# Designing a minibinder for a YlbF family regulator

The target is a YlbF family regulator from Candidatus Izimaplasma.

Target sequence: MEQQIIENVYELIDELKQSLRYKRLLVLKQQIEESSVIQEKVAAFQQWNDAYNDVKKYGQYHPDLQHTRTQFRKVKQALYEDSIVAEYKRLEQEIQQRLDSISAQIAQAISTKIKHPNELGILNRH

Starting binder: DDDDEDEAENEAALDEIENNPGLAGQSIQIDWMLKALEAGAKFLRAIEKFEEAGGEDPELLKEVEEAAEEFQRKMARFNRVAAAYAEWRRNN

All structures and binding effects here are computed, not measured.

## Candidate 1

Problem: Is a binder with glutamine 29 to alanine, leucine 34 to tyrosine, lysine 42 to serine and glutamate 48 to methionine stronger, weaker or unchanged?

Solution: Predicted weaker, with no reliable placement. Of these helix 2 residues, only Leu34 packs substantially beforehand, against the target's Tyr22. A bulkier ring may not fit there.

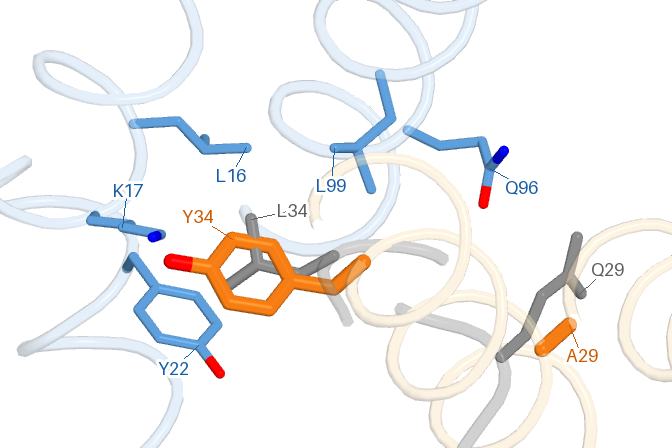
Leucine 34 to tyrosine and glutamine 29 to alanine with target Tyr22 and Gln96 (old side chains gray, new orange, target blue). The close-ups each come from a single predicted structure, whose polar contacts are dashed; the text goes by what most predictions agree on, which may be fewer bonds.

## Candidate 2

Problem: What is the binding outcome of asparagine 20 to leucine, alanine 68 to phenylalanine and asparagine 92 to valine?

Solution: A predicted reduction, and an uncertain pose. The binder's terminal Asn92 originally meets target Phe72 and Lys76, while the other two only graze the target. Greasier replacements may suit these margins poorly.

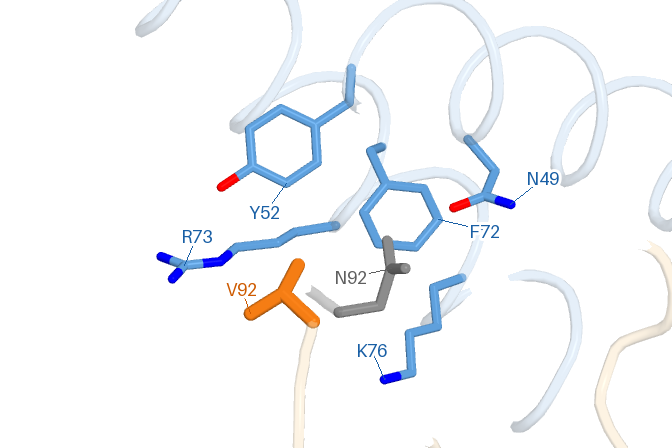
Asparagine 92 to valine with target Phe72 and Lys76.

## Candidate 3

Problem: With asparagine 19 to glutamine, serine 27 to phenylalanine and glutamate 52 to alanine, does the binder hold on as well?

Solution: Yes, and better in the prediction, so this becomes the parent sequence. The contacts do not explain why: position 27 trades hydrogen bonds to target Lys29 and Tyr88 for a light touch on Tyr88, and the other two make no lasting contact.

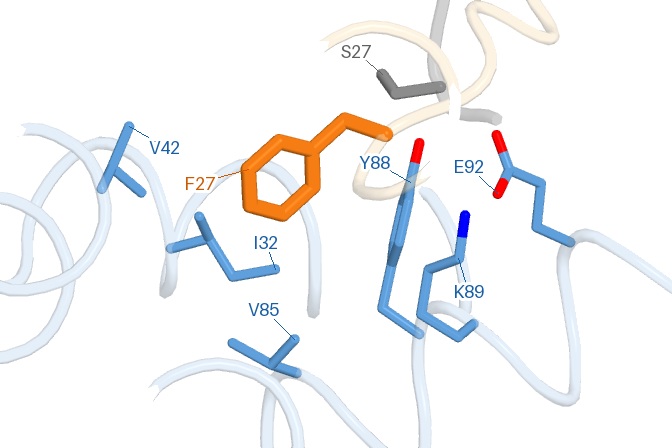
Serine 27 to phenylalanine with target Tyr88, the old binder overlaid on the new pose.

## Candidate 4

Problem: If we change leucine 23 to valine, methionine 33 to glutamate, glycine 40 to arginine and arginine 45 to leucine, do we lose affinity?

Solution: Yes, predicted affinity falls, and no dependable pose emerges. The parent's Met33 rests on target Leu99, and Gly40 lies by target Ile106. Charges may be unwelcome beside these hydrophobic residues.

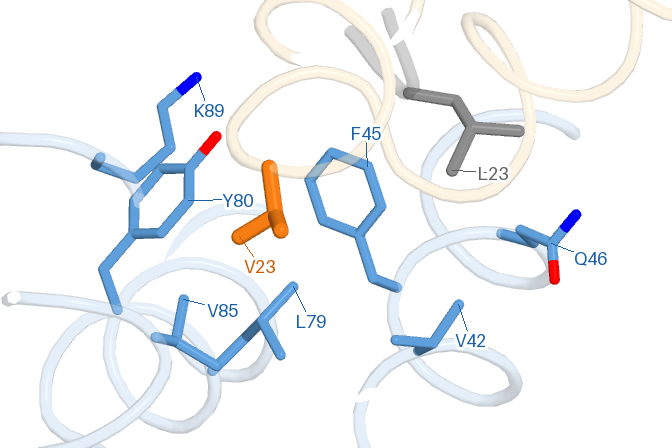
Leucine 23 to valine with target Val42, overlaid on the parent's pose.

## Candidate 5

Problem: Do phenylalanine 27 to serine, glutamate 48 to aspartate and aspartate 57 to serine strengthen binding, weaken it or neither?

Solution: They are predicted to weaken it, leaving the placement unclear. Reverting position 27 hints that the ring matters, but its slight contact with target Tyr88 explains little.

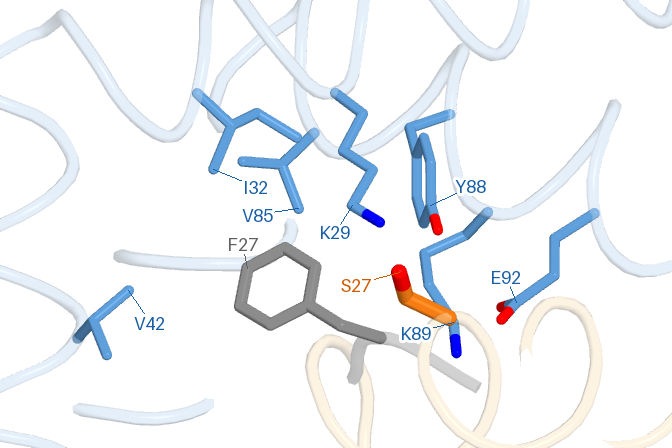
Phenylalanine 27 to serine with target Tyr88, overlaid on the parent's pose.

## Candidate 6

Problem: What follows from leucine 34 to arginine, glutamate 38 to valine, lysine 42 to glutamine and phenylalanine 78 to leucine?

Solution: Reduced predicted binding, without a settled pose. Valine cannot make Glu38's salt bridge to target Lys17, and arginine puts charge where leucine meets target Tyr22 and Leu99. Either could hurt.

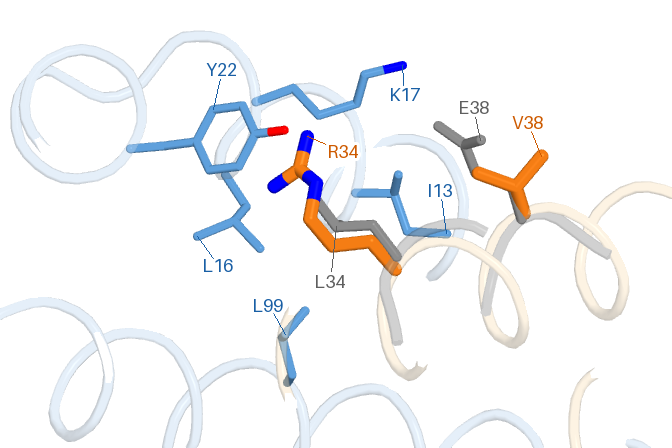
Leucine 34 to arginine and glutamate 38 to valine with target Lys17 and Tyr22, overlaid on the parent's pose.

## Candidate 7

Problem: Does the grip survive phenylalanine 27 to leucine, glutamate 38 to aspartate and glutamine 72 to aspartate?

Solution: It is predicted to loosen, and the pose is unresolved. Aspartate keeps the charge at 38 but may be too short to reach target Lys17. The ring at 27 also goes.

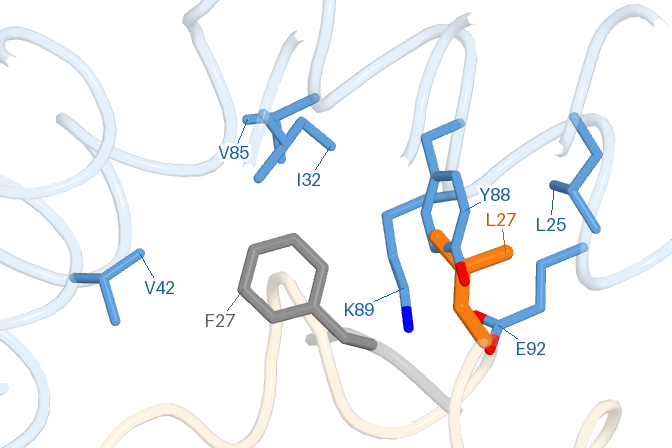
Phenylalanine 27 to leucine with target Tyr88, overlaid on the parent's pose.

## Candidate 8

Problem: Do glutamine 26 to glutamate, phenylalanine 43 to histidine and leucine 44 to phenylalanine cost affinity?

Solution: Yes, in a prediction that yields no trustworthy pose. The parent's Phe43 and Leu44 cover a hydrophobic target patch including Ile6, Ile106 and Ile110. Histidine may be too polar for it, or phenylalanine at 44 too bulky.

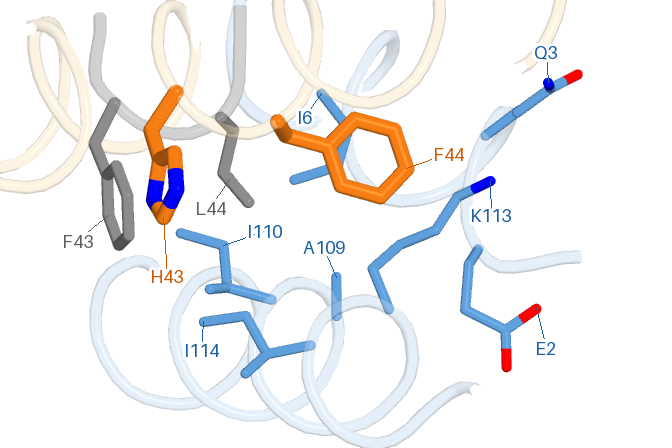
Leucine 44 to phenylalanine and phenylalanine 43 to histidine with target Ile6 and Ile110.

## Candidate 9

Problem: Where do aspartate 31 to tryptophan, isoleucine 47 to valine and tryptophan 88 to glutamate belong: stronger, weaker or unchanged?

Solution: About unchanged in predicted binding, so the parent sequence stays. The pose differs, and position 47 moves from target Lys113 and Ile114 to Ile122, perhaps an even trade. Neither Trp31 nor Glu88 engages the target steadily.

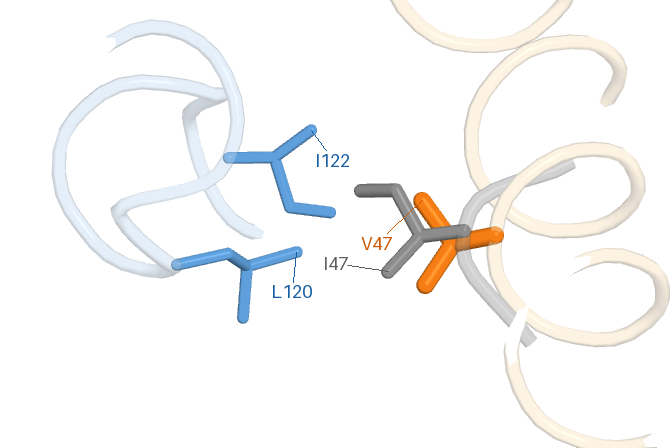
Isoleucine 47 to valine with target Ile122, the old binder overlaid on the new pose.

## Candidate 10

Problem: How does binding respond to leucine 23 to aspartate, glutamine 26 to aspartate and glutamate 65 to aspartate?

Solution: No meaningful shift is predicted, and the parent sequence stays. Asp26 gains a salt bridge to target Lys89 but sits near the like-charged Glu92, so the effects may cancel.

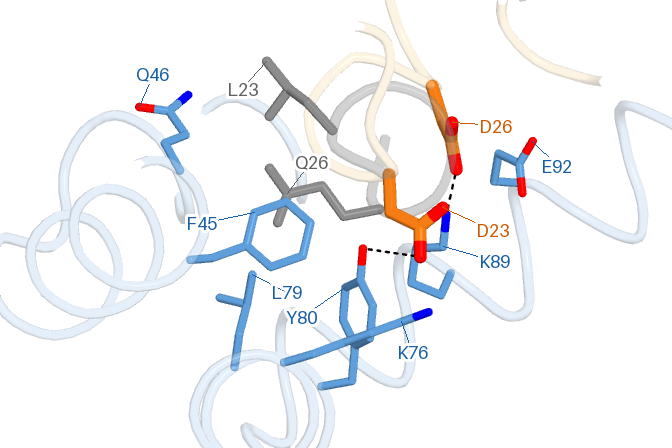
Leucine 23 to aspartate and glutamine 26 to aspartate with target Phe45, Lys89 and Glu92.

## Candidate 11

Problem: After phenylalanine 27 to histidine, leucine 37 to lysine and phenylalanine 43 to tyrosine, does the binder hold on as well?

Solution: No, its predicted hold is far weaker and its placement doubtful. The parent's Leu37 nestles among target Leu99, Ile102, Ser103 and Ile106, where burying a lysine would probably be costly.

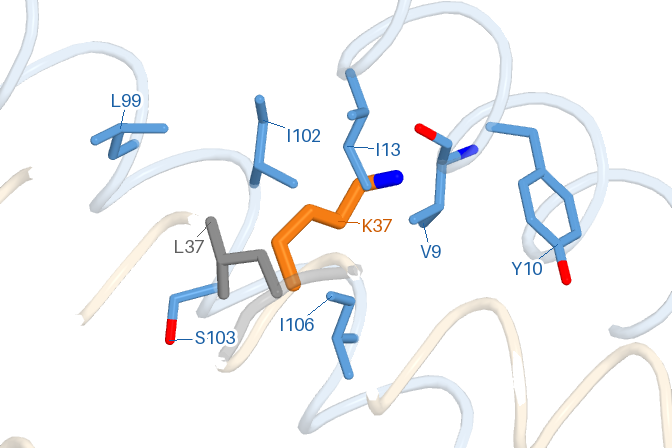
Leucine 37 to lysine with target Leu99, Ile102 and Ile106, overlaid on the parent's pose.

## Candidate 12

Problem: If we change glutamate 11 to alanine, alanine 12 to glutamate, methionine 33 to glutamine and arginine 77 to tyrosine, do we lose affinity?

Solution: No, predicted affinity rises greatly, giving a new parent sequence. Gln33 keeps methionine's packing on target Leu99, and its neutral amide adds hydrogen bonds to Gln96, Asp100 and Ser103. It is the likeliest contributor, though the other three, lacking steady contacts, could act indirectly. The binder's Gly22 and Phe27 also gain backbone hydrogen bonds.

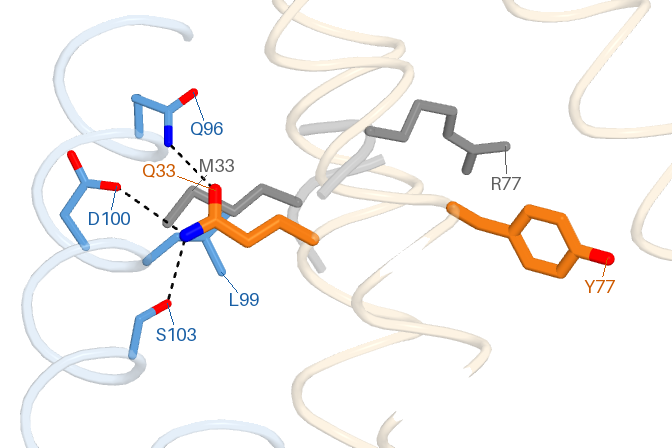
Methionine 33 to glutamine and arginine 77 to tyrosine, with target Gln96, Leu99, Asp100 and Ser103.

## Candidate 13

Problem: Do glutamate 16 to glutamine, asparagine 20 to glycine and alanine 24 to asparagine make a stronger, weaker or equal binder?

Solution: A stronger one by prediction, and the next parent sequence. Loop position 20, formerly just brushing target Gln46, now forms a backbone hydrogen bond with it. The binder's Leu23 settles against target Ile32, Tyr80 and Val85, although Gly22 loses its bonds. Glycine's flexibility may let the loop reseat.

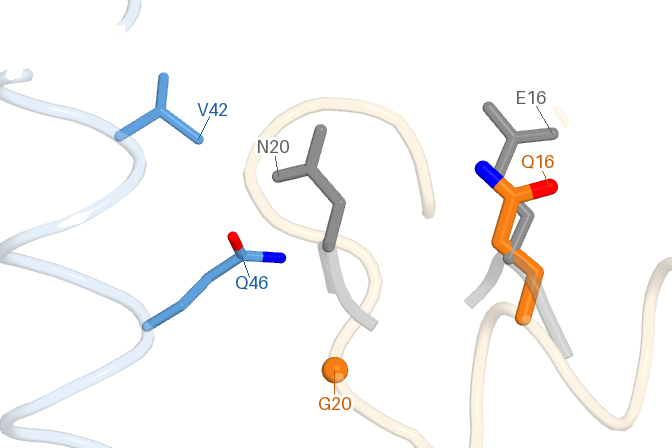
Asparagine 20 to glycine and glutamate 16 to glutamine, with target Val42 and Gln46.

## Candidate 14

Problem: What results from phenylalanine 27 to histidine, glutamine 33 to asparagine, asparagine 91 to isoleucine and asparagine 92 to glycine?

Solution: A large predicted reduction, with a shifted pose. His27 loses the packing on target Leu25 and Leu26. Asn33, perhaps too short, loses glutamine's hydrogen bonds, as Gly92 loses asparagine's. Ile91's new packing on target Tyr52 and Phe72 apparently cannot compensate.

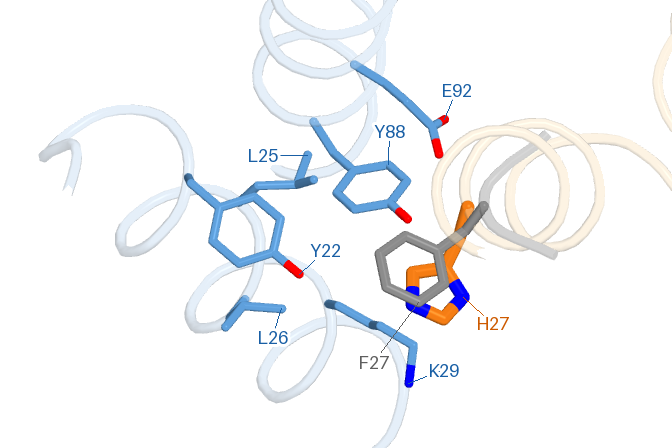
Phenylalanine 27 to histidine with target Leu25, Leu26 and Lys29.

## Candidate 15

Problem: Does the binder keep its hold with glutamine 26 to asparagine, leucine 37 to valine and glycine 40 to tryptophan?

Solution: No, the modelled hold is much weaker. The smaller Val37 no longer reaches target Ile102 or Ser103. Trp40 adds packing around target Ile106 and Ile110, but the binder's Phe43 loses Ile110, suggesting crowding.

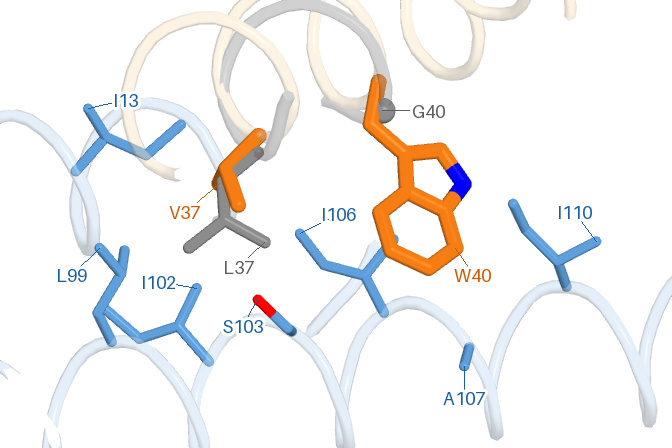
Leucine 37 to valine and glycine 40 to tryptophan with target Ile102, Ile106 and Ile110.

## Candidate 16

Problem: Do we lose affinity with glycine 20 to arginine, leucine 37 to phenylalanine and lysine 42 to phenylalanine?

Solution: Yes, predicted affinity falls sharply. Arg20 loses the backbone bond to target Gln46, and Phe42 only skims target Tyr10, where lysine packs. Phe37 keeps leucine's partners and adds target Leu99, so touching more need not mean fitting better.

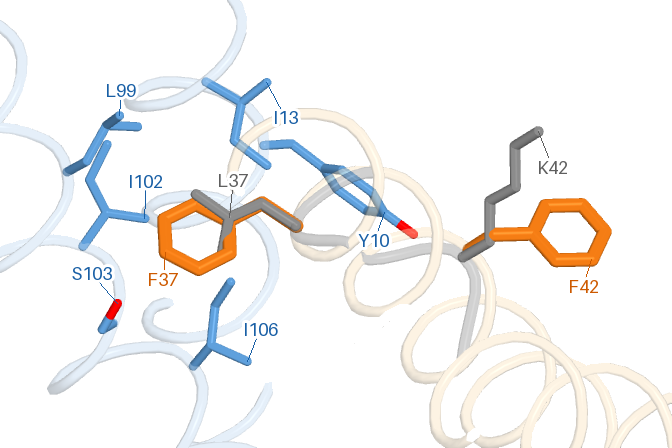
Leucine 37 to phenylalanine and lysine 42 to phenylalanine with target Tyr10, Leu99 and Ile102.

## What the target wants

The best design is candidate 13, which also carries the changes from candidates 3 and 12. Its interface is confidently modelled, and its predicted binding is far better than the starting binder's.

Final sequence: DDDDEDEAENAEALDQIEQGPGLNGQFIQIDWQLKALEAGAKFLRAIEKFEAAGGEDPELLKEVEEAAEEFQRKMAYFNRVAAAYAEWRRNN

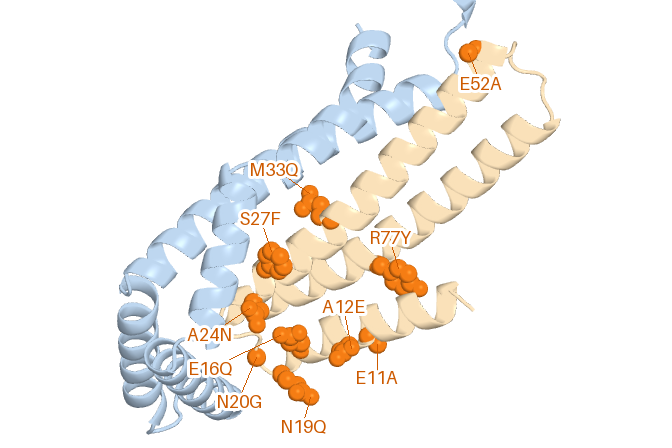
The final complex, target pale blue and binder pale orange, with side chains that differ from the start as orange spheres.

Because changes come in groups, each preference is an inference. The predictions favor a hydrophobic face on the binder's helix 2: Phe27 against target Leu25 and Leu26, Ile30 and Leu34 against Leu99, Leu37 against Ile102 and Ile106, and Phe43 and Leu44 against Ile110. In the preceding loop, they favor a flexible Gly20 and a hydrophobic Leu23.

They also favor polar binder residues with enough reach: Gln33 bonding to target Gln96, Asp100 and Ser103, Glu38 pairing with target Lys17, and Glu51 with target Lys113. They argue against charge at binder positions 34 and 37, resizing Leu37, bulk at 40, shortening 33 or 38, and giving up phenylalanine at 27 or 43.